Target, a NUDIX domain-containing protein from Alphaproteobacteria: MPITRIPGLVSDFAKGYATPKIDVRGALIEGGKVLLVREKSDGRWTLPGGFADIGRSASENVVTEIHEEAGLQVSATHLYSVRHKAKSPYDPDARDFYKLFFLCERSGEMTMKAGIETSEVGFFAPVDLPDLSRGRVLESDIRSAFAFQNGAQRFATFD

Starting binder, a 73-residue minibinder: SEARRKAERKRTIAILKKKFAEIASSGDLSPEAKKEQLKELIQFMQFYAQIVDLTDAEAKALWKLIEEAKKQI

The site is mostly loops. The binder's second helix lays Phe44, Phe47 and Ile51 against target Phe13, while its Gln50 hydrogen-bonds to the backbone of target Thr19 and Asp96. From the third helix, binder Asp56 forms salt bridges with target Arg95 and Arg136, and Trp63 covers target Pro92, Asp93 and Ala94.

Every structure and outcome here is computed, and none has been confirmed by experiment. All changes are to the binder, and target residues are marked as such.

## Candidate 1

Q: Does changing Glu40 to Leu, Phe44 to Ile, Phe47 to Asn and Ala59 to Gly retain, exceed or fall short of the starting design's predicted binding?

A: It falls short. Leu40 reaches target Ile3, but Ile44 keeps only target Leu9, and Asn47 trades broad ring contact for a hydrogen bond to target Phe13's backbone. Gly59 loses contact with target Arg95, and the binder shifts. Removing so much nonpolar surface at once may be the cost.

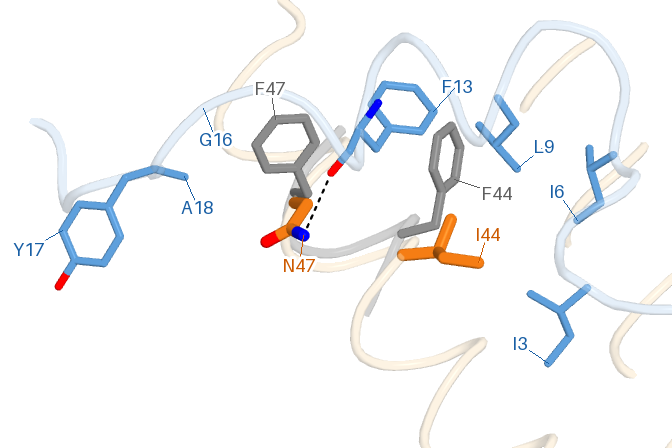
Phe47 to Asn and Phe44 to Ile near target Leu9 and Phe13, with old side chains gray, new ones orange and target residues blue. Here and below, any dashes link polar atoms that lie close in one sampled model; the description keeps to bonds found in a majority of the models.

## Candidate 2

Q: Would Leu16 to Met, Glu36 to Trp, Phe44 to Gln and Asp56 to Glu make predicted binding better or worse?

A: Far worse. No reliable bound arrangement emerges, so explanations are guesses. Gln44 brings a polar amide to the greasy target Ile6, Leu9 and Phe13, and the longer Glu56 may misalign the salt bridges.

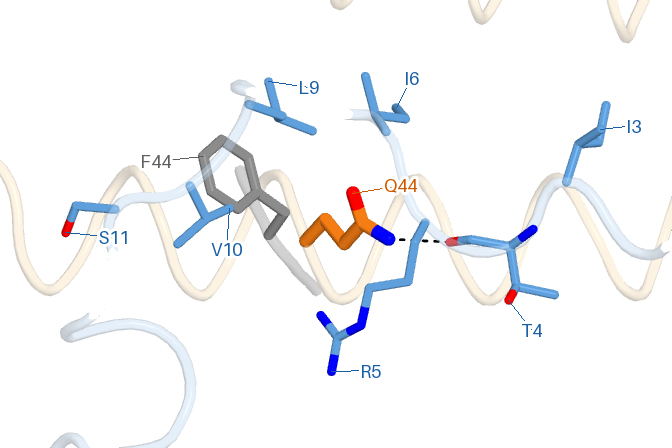
Phe44 to Gln near target Ile6 and Leu9.

## Candidate 3

Q: Do Gln43 to Phe, Phe47 to Met, Asp56 to Asn and Ile66 to Trp reduce predicted affinity?

A: Yes, it seems to drop sharply, and the binder's placement becomes uncertain. Asn56 lacks the charge that paired with the target's arginines, a plausible cause, though Met47 also gives up a ring that spanned the target's Phe13 loop.

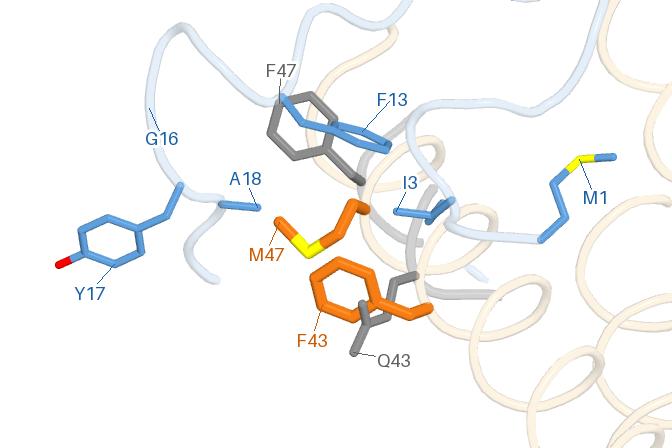
Phe47 to Met and Gln43 to Phe near target Phe13 and Tyr17.

## Candidate 4

Q: What happens to predicted affinity with Ile15 to His, Leu41 to Trp, Gln50 to Met and Trp63 to Tyr?

A: It falls steeply, leaving no trustworthy complex. Met50 resembles glutamine in size but lacks the amide that bonded to the target's backbone. Tyr63 also offers the target's Pro92 loop a smaller ring. Either could matter.

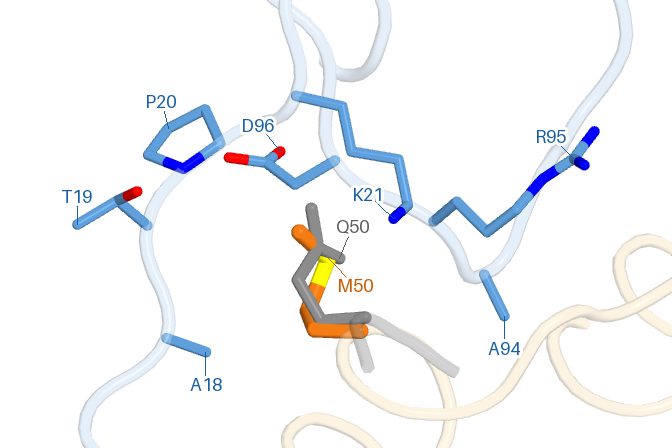
Gln50 to Met near target Thr19 and Asp96.

## Candidate 5

Q: With Phe44 to Val, Phe47 to Met, Ala49 to Trp and Trp63 to Ile, does predicted binding match, exceed or trail the starting design's?

A: It trails badly, with no dependable docking. Three aromatic contacts disappear together, and Trp49 probably crowds the spot where alanine sat against target Ala94 and Arg95.

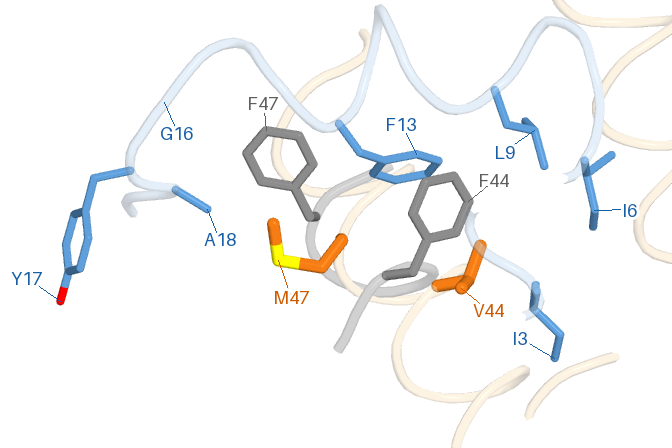
Phe47 to Met and Phe44 to Val near target Leu9 and Phe13.

## Candidate 6

Q: Would a binder with Lys19 to Val, Glu36 to Trp, Phe44 to Thr and Ile51 to Asp be expected to bind better or worse?

A: Much worse, and its position is unresolved. Thr44 and Asp51 replace hydrophobic neighbours of target Phe13 with small polar groups. Burying aspartate's charge there is likely to be costly.

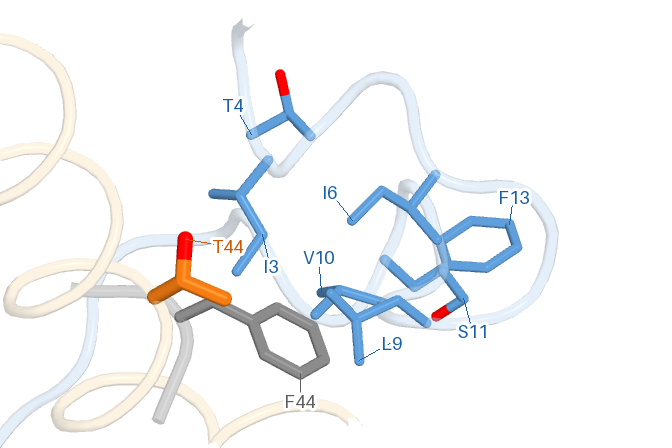
Phe44 to Thr near target Ile6, Leu9 and Phe13.

## Candidate 7

Q: Do Ala49 to Trp, Gln50 to Asn, Trp63 to Glu and Ile66 to Phe weaken modelled binding?

A: Yes, greatly, with no credible fit. Asn50 keeps an amide but may be too short to reach the target's backbone. Glu63 replaces a broad ring with a negative charge near target Asp93, which could repel it.

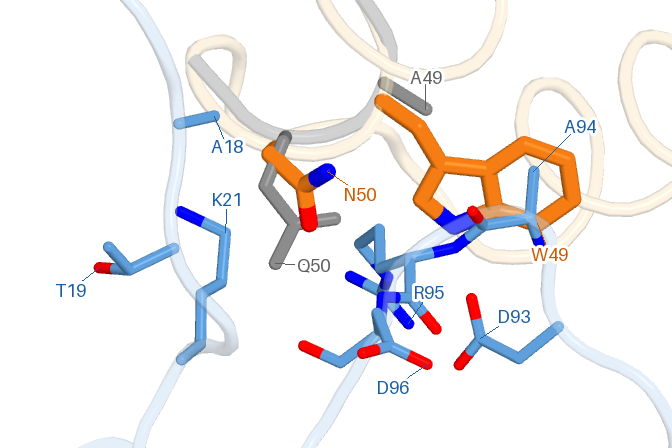
Gln50 to Asn and Ala49 to Trp, laid onto the earlier design's pose, near target Thr19, Ala94 and Asp96.

## Candidate 8

Q: How does predicted affinity respond to Lys19 to Val, Glu40 to Leu, Phe47 to Asn and Ile51 to Lys?

A: It holds about steady. Asn47 keeps only target Phe13 among its former neighbours, and Lys51 still rests against that ring. Val19 adds target Pro2, Leu40 meets target Ile3, and binder Glu22 gains a salt bridge with target Arg5. Gains and losses may cancel. The starting design remains the best design so far.

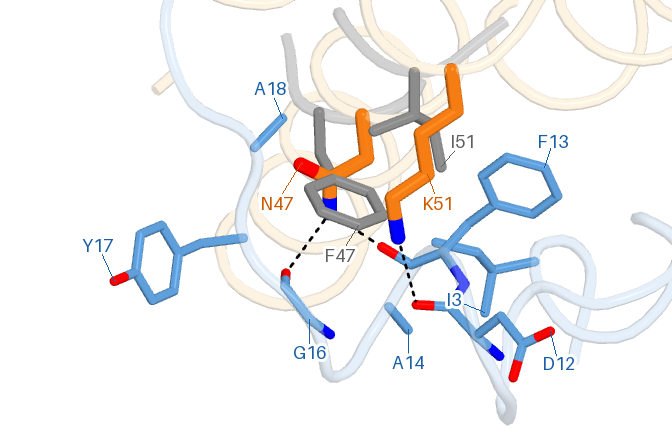
Phe47 to Asn and Ile51 to Lys near target Phe13 and Ala18.

## Candidate 9

Q: Do Leu16 to Gly, Leu41 to Ala, Gln50 to Asn and Ala59 to Gly preserve, raise or lower predicted binding?

A: They lower it drastically, and no convincing complex forms. Position 50 is again shortened, while glycines in the first and third helices could loosen the binder's fold.

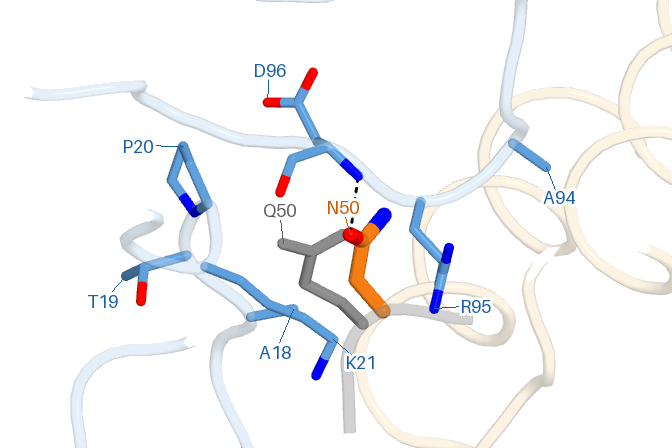
Gln50 to Asn near target Thr19, Lys21 and Asp96.

## Candidate 10

Q: Would Lys60 to Leu alone make predicted binding better or worse?

A: Better. This third-helix lysine had no lasting contact with the target, whereas leucine grazes target Pro92. A nonpolar side chain plausibly suits the proline ring, though so light a touch hardly explains the gain. Leu60 is carried forward in the best design so far.

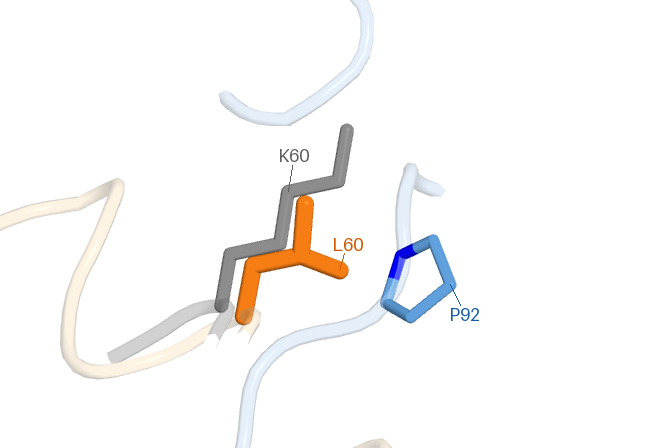
Lys60 to Leu near target Pro92.

## Candidate 11

Q: Do Gln43 to Lys, Phe47 to His, Ile51 to Lys and Leu54 to Ile reduce predicted affinity?

A: No, it seems to increase, and all four changes are kept. Lys51 lies against target Phe13 and Ala18 and hydrogen-bonds to the backbone of target Phe13 and Lys15. Lysine may suit this spot because its greasy stem ends in a hydrogen-bond donor. His47 retains only target Ala18, Ile54 in the binder's loop preserves the contacts with target Arg95, and Lys43 has no steady partner. Binder Arg11 also gains a bond to target Gly8's backbone, and the credit cannot be divided.

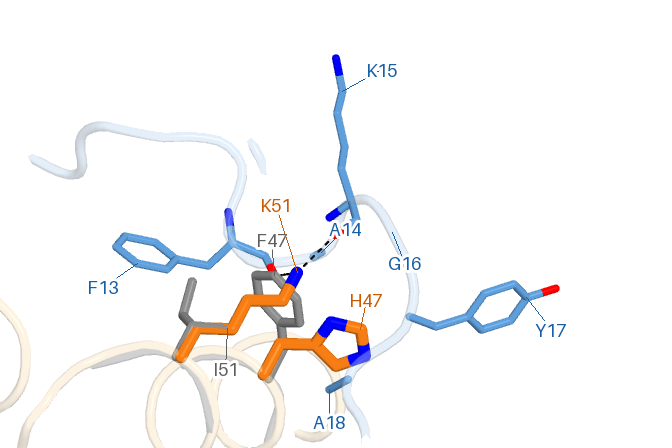
Phe47 to His and Ile51 to Lys near target Phe13, Lys15 and Ala18.

## Candidate 12

Q: What happens to predicted affinity with Lys19 to Val, His47 to Asn, Ile54 to Leu and Ala59 to Gly?

A: It falls. Asn47 only skims the target's loop, and Lys51 loses its bond to target Phe13. Gly59 keeps its backbone bond to target Ala94 but no longer rests against target Arg95, and binder Asp56 comes close to the like-charged target Asp93. Val19 and Leu54 keep their predecessors' contacts, so the cost probably lies elsewhere.

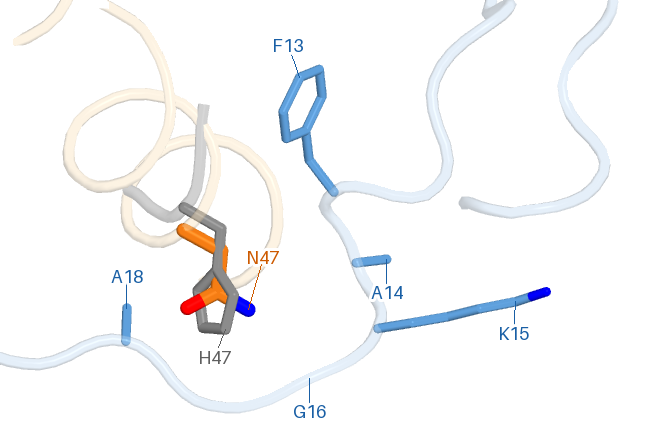
His47 to Asn near target Phe13, Ala14 and Ala18.

## Candidate 13

Q: With Thr12 to Met, Lys19 to Ile, Tyr48 to Met and Trp63 to Phe, does predicted binding match, exceed or trail the best design so far?

A: It trails. Phe63 meets the same target residues as tryptophan, Met48 stays against target Phe13, Met12 moves from target Leu9 to target Phe13, and Ile19 adds target Ile3. However, Arg11 and Lys51 lose their bonds to target Gly8 and Phe13, which the new nonpolar contacts may not repay.

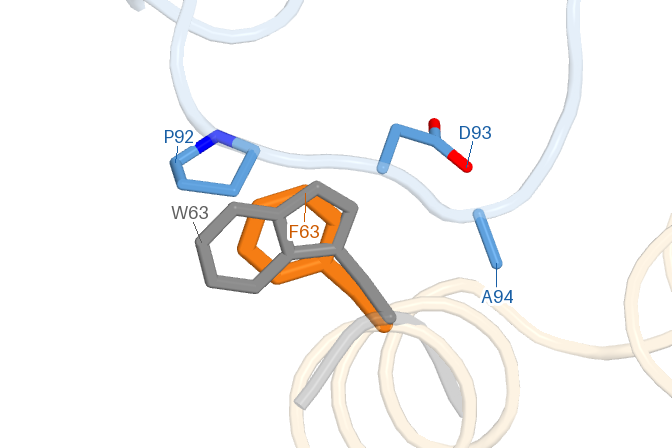
Trp63 to Phe near target Pro92, Asp93 and Ala94.

## Candidate 14

Q: Would Arg11 to Leu, Thr12 to Phe, His47 to Trp and Gln50 to Ser make predicted binding better or worse?

A: Far worse. Ser50 keeps the main-chain bond to target Lys21 but loses those to target Thr19 and Asp96, presumably for lack of reach. Leu11 leaves target Gly8, the binder shifts, and Lys51 loses its bonds to the target's backbone. Trp47 bonding to target Phe13 and Phe12 reaching target Ile6 do not appear to compensate.

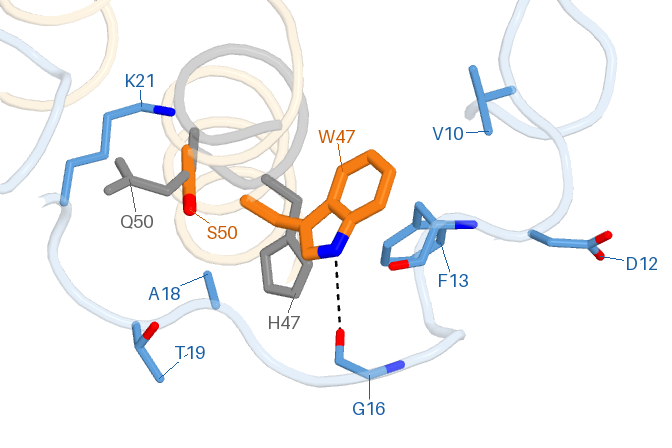
Gln50 to Ser and His47 to Trp near target Phe13, Ala18 and Thr19.

## Candidate 15

Q: Do Gln37 to Pro, Glu40 to Gln, Lys51 to Val and Leu60 to Met reduce predicted affinity?

A: Yes, it seems to decrease. Val51 still touches target Phe13 and Ala18 but cannot supply lysine's hydrogen bonds, and His47 slips off target Ala18. Gln40 only brushes target Thr4, and Pro37 may disturb the second helix. Together these seem to outweigh Met60's fuller contact with target Pro92.

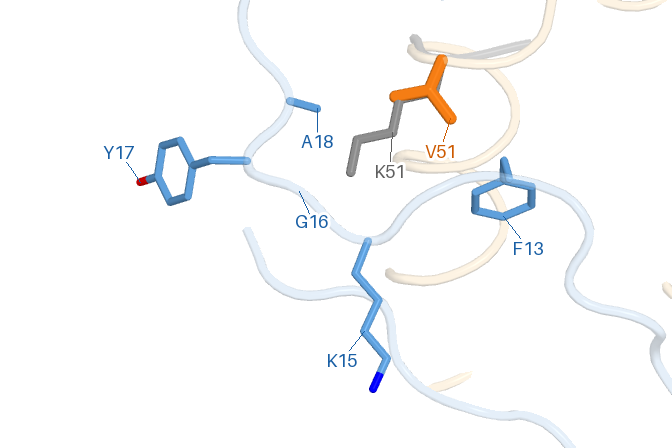
Lys51 to Val near target Phe13, Lys15 and Ala18.

## Candidate 16

Q: What do Arg11 to Ser, Leu16 to Phe, Lys19 to Arg and Phe44 to Ile do to predicted affinity?

A: It rises, and all four changes join the best design so far. In the first helix, Phe16 settles against target Leu9 where leucine made only glancing contact, Arg19 moves from target Ile6 to target Ile3, and Ser11 gives up target Gly8. Ile44 now meets target Ile6 instead of target Ile3, Leu9 and Phe13. The hydrophobic patch may be better shared among these side chains. Ile44 also appeared in candidate 1, so its value may depend on its neighbours.

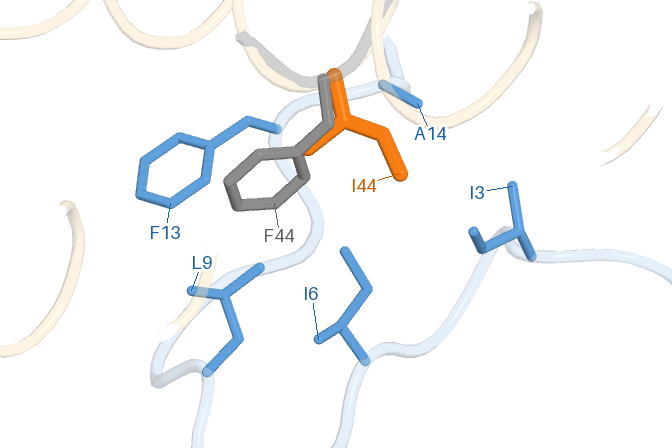
Phe44 to Ile near target Ile6, Leu9 and Phe13.

## Candidate 17

Q: Do Thr12 to Tyr, Glu40 to Lys, Leu60 to Ile and Leu62 to Tyr keep, raise or lower predicted binding?

A: They lower it sharply. Tyr12 adds target Ile6, but binder Ile15 loses target Gly8 and Leu9, and Ile44 loses target Ile6, suggesting that the bulky ring displaces its neighbours. Lys40 moves from target Ile3 to target Thr4, while Ile60 and Tyr62 remain marginal contacts.

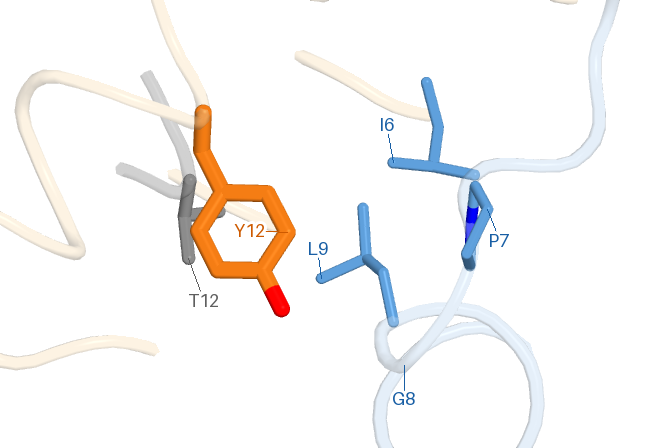
Thr12 to Tyr near target Ile6 and Leu9.

## The final design

Candidate 16, which includes the changes from candidates 10 and 11, is the best overall, with a confidently modelled interface and predicted binding far better than the start's.

Final binder: SEARRKAERKSTIAIFKKRFAEIASSGDLSPEAKKEQLKELIKIMQHYAQKVDITDAEALALWKLIEEAKKQI

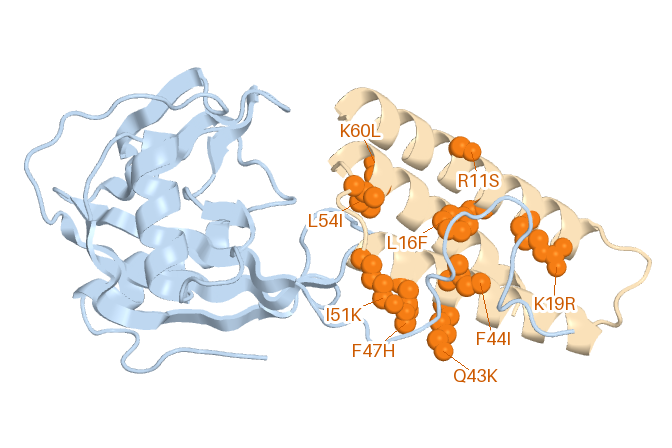
The final complex, with the target pale blue, the binder pale orange and side chains that differ from the start as orange spheres.

## What this target wants

Most changes came in groups, so these preferences are largely inferred. The predictions favor glutamine at binder position 50 and lysine at 51, both long enough to hydrogen-bond to the target's backbone, with His47 alongside target Phe13. Around target Arg95 and Ala94, they favor the negative charge of Asp56, small alanines at 49 and 59, and the broad ring of Trp63, with nonpolar Leu60 near target Pro92. The hydrophobic patch of target Ile6, Leu9 and Phe13 suits binder Ile15, Phe16, Ile44 and Tyr48.

The predictions discourage shortening Gln50 or removing its amide, replacing Asp56 or Trp63, adding bulk at 12 or 49, and placing polar residues at 44, aspartate at 51 or glycine at 59.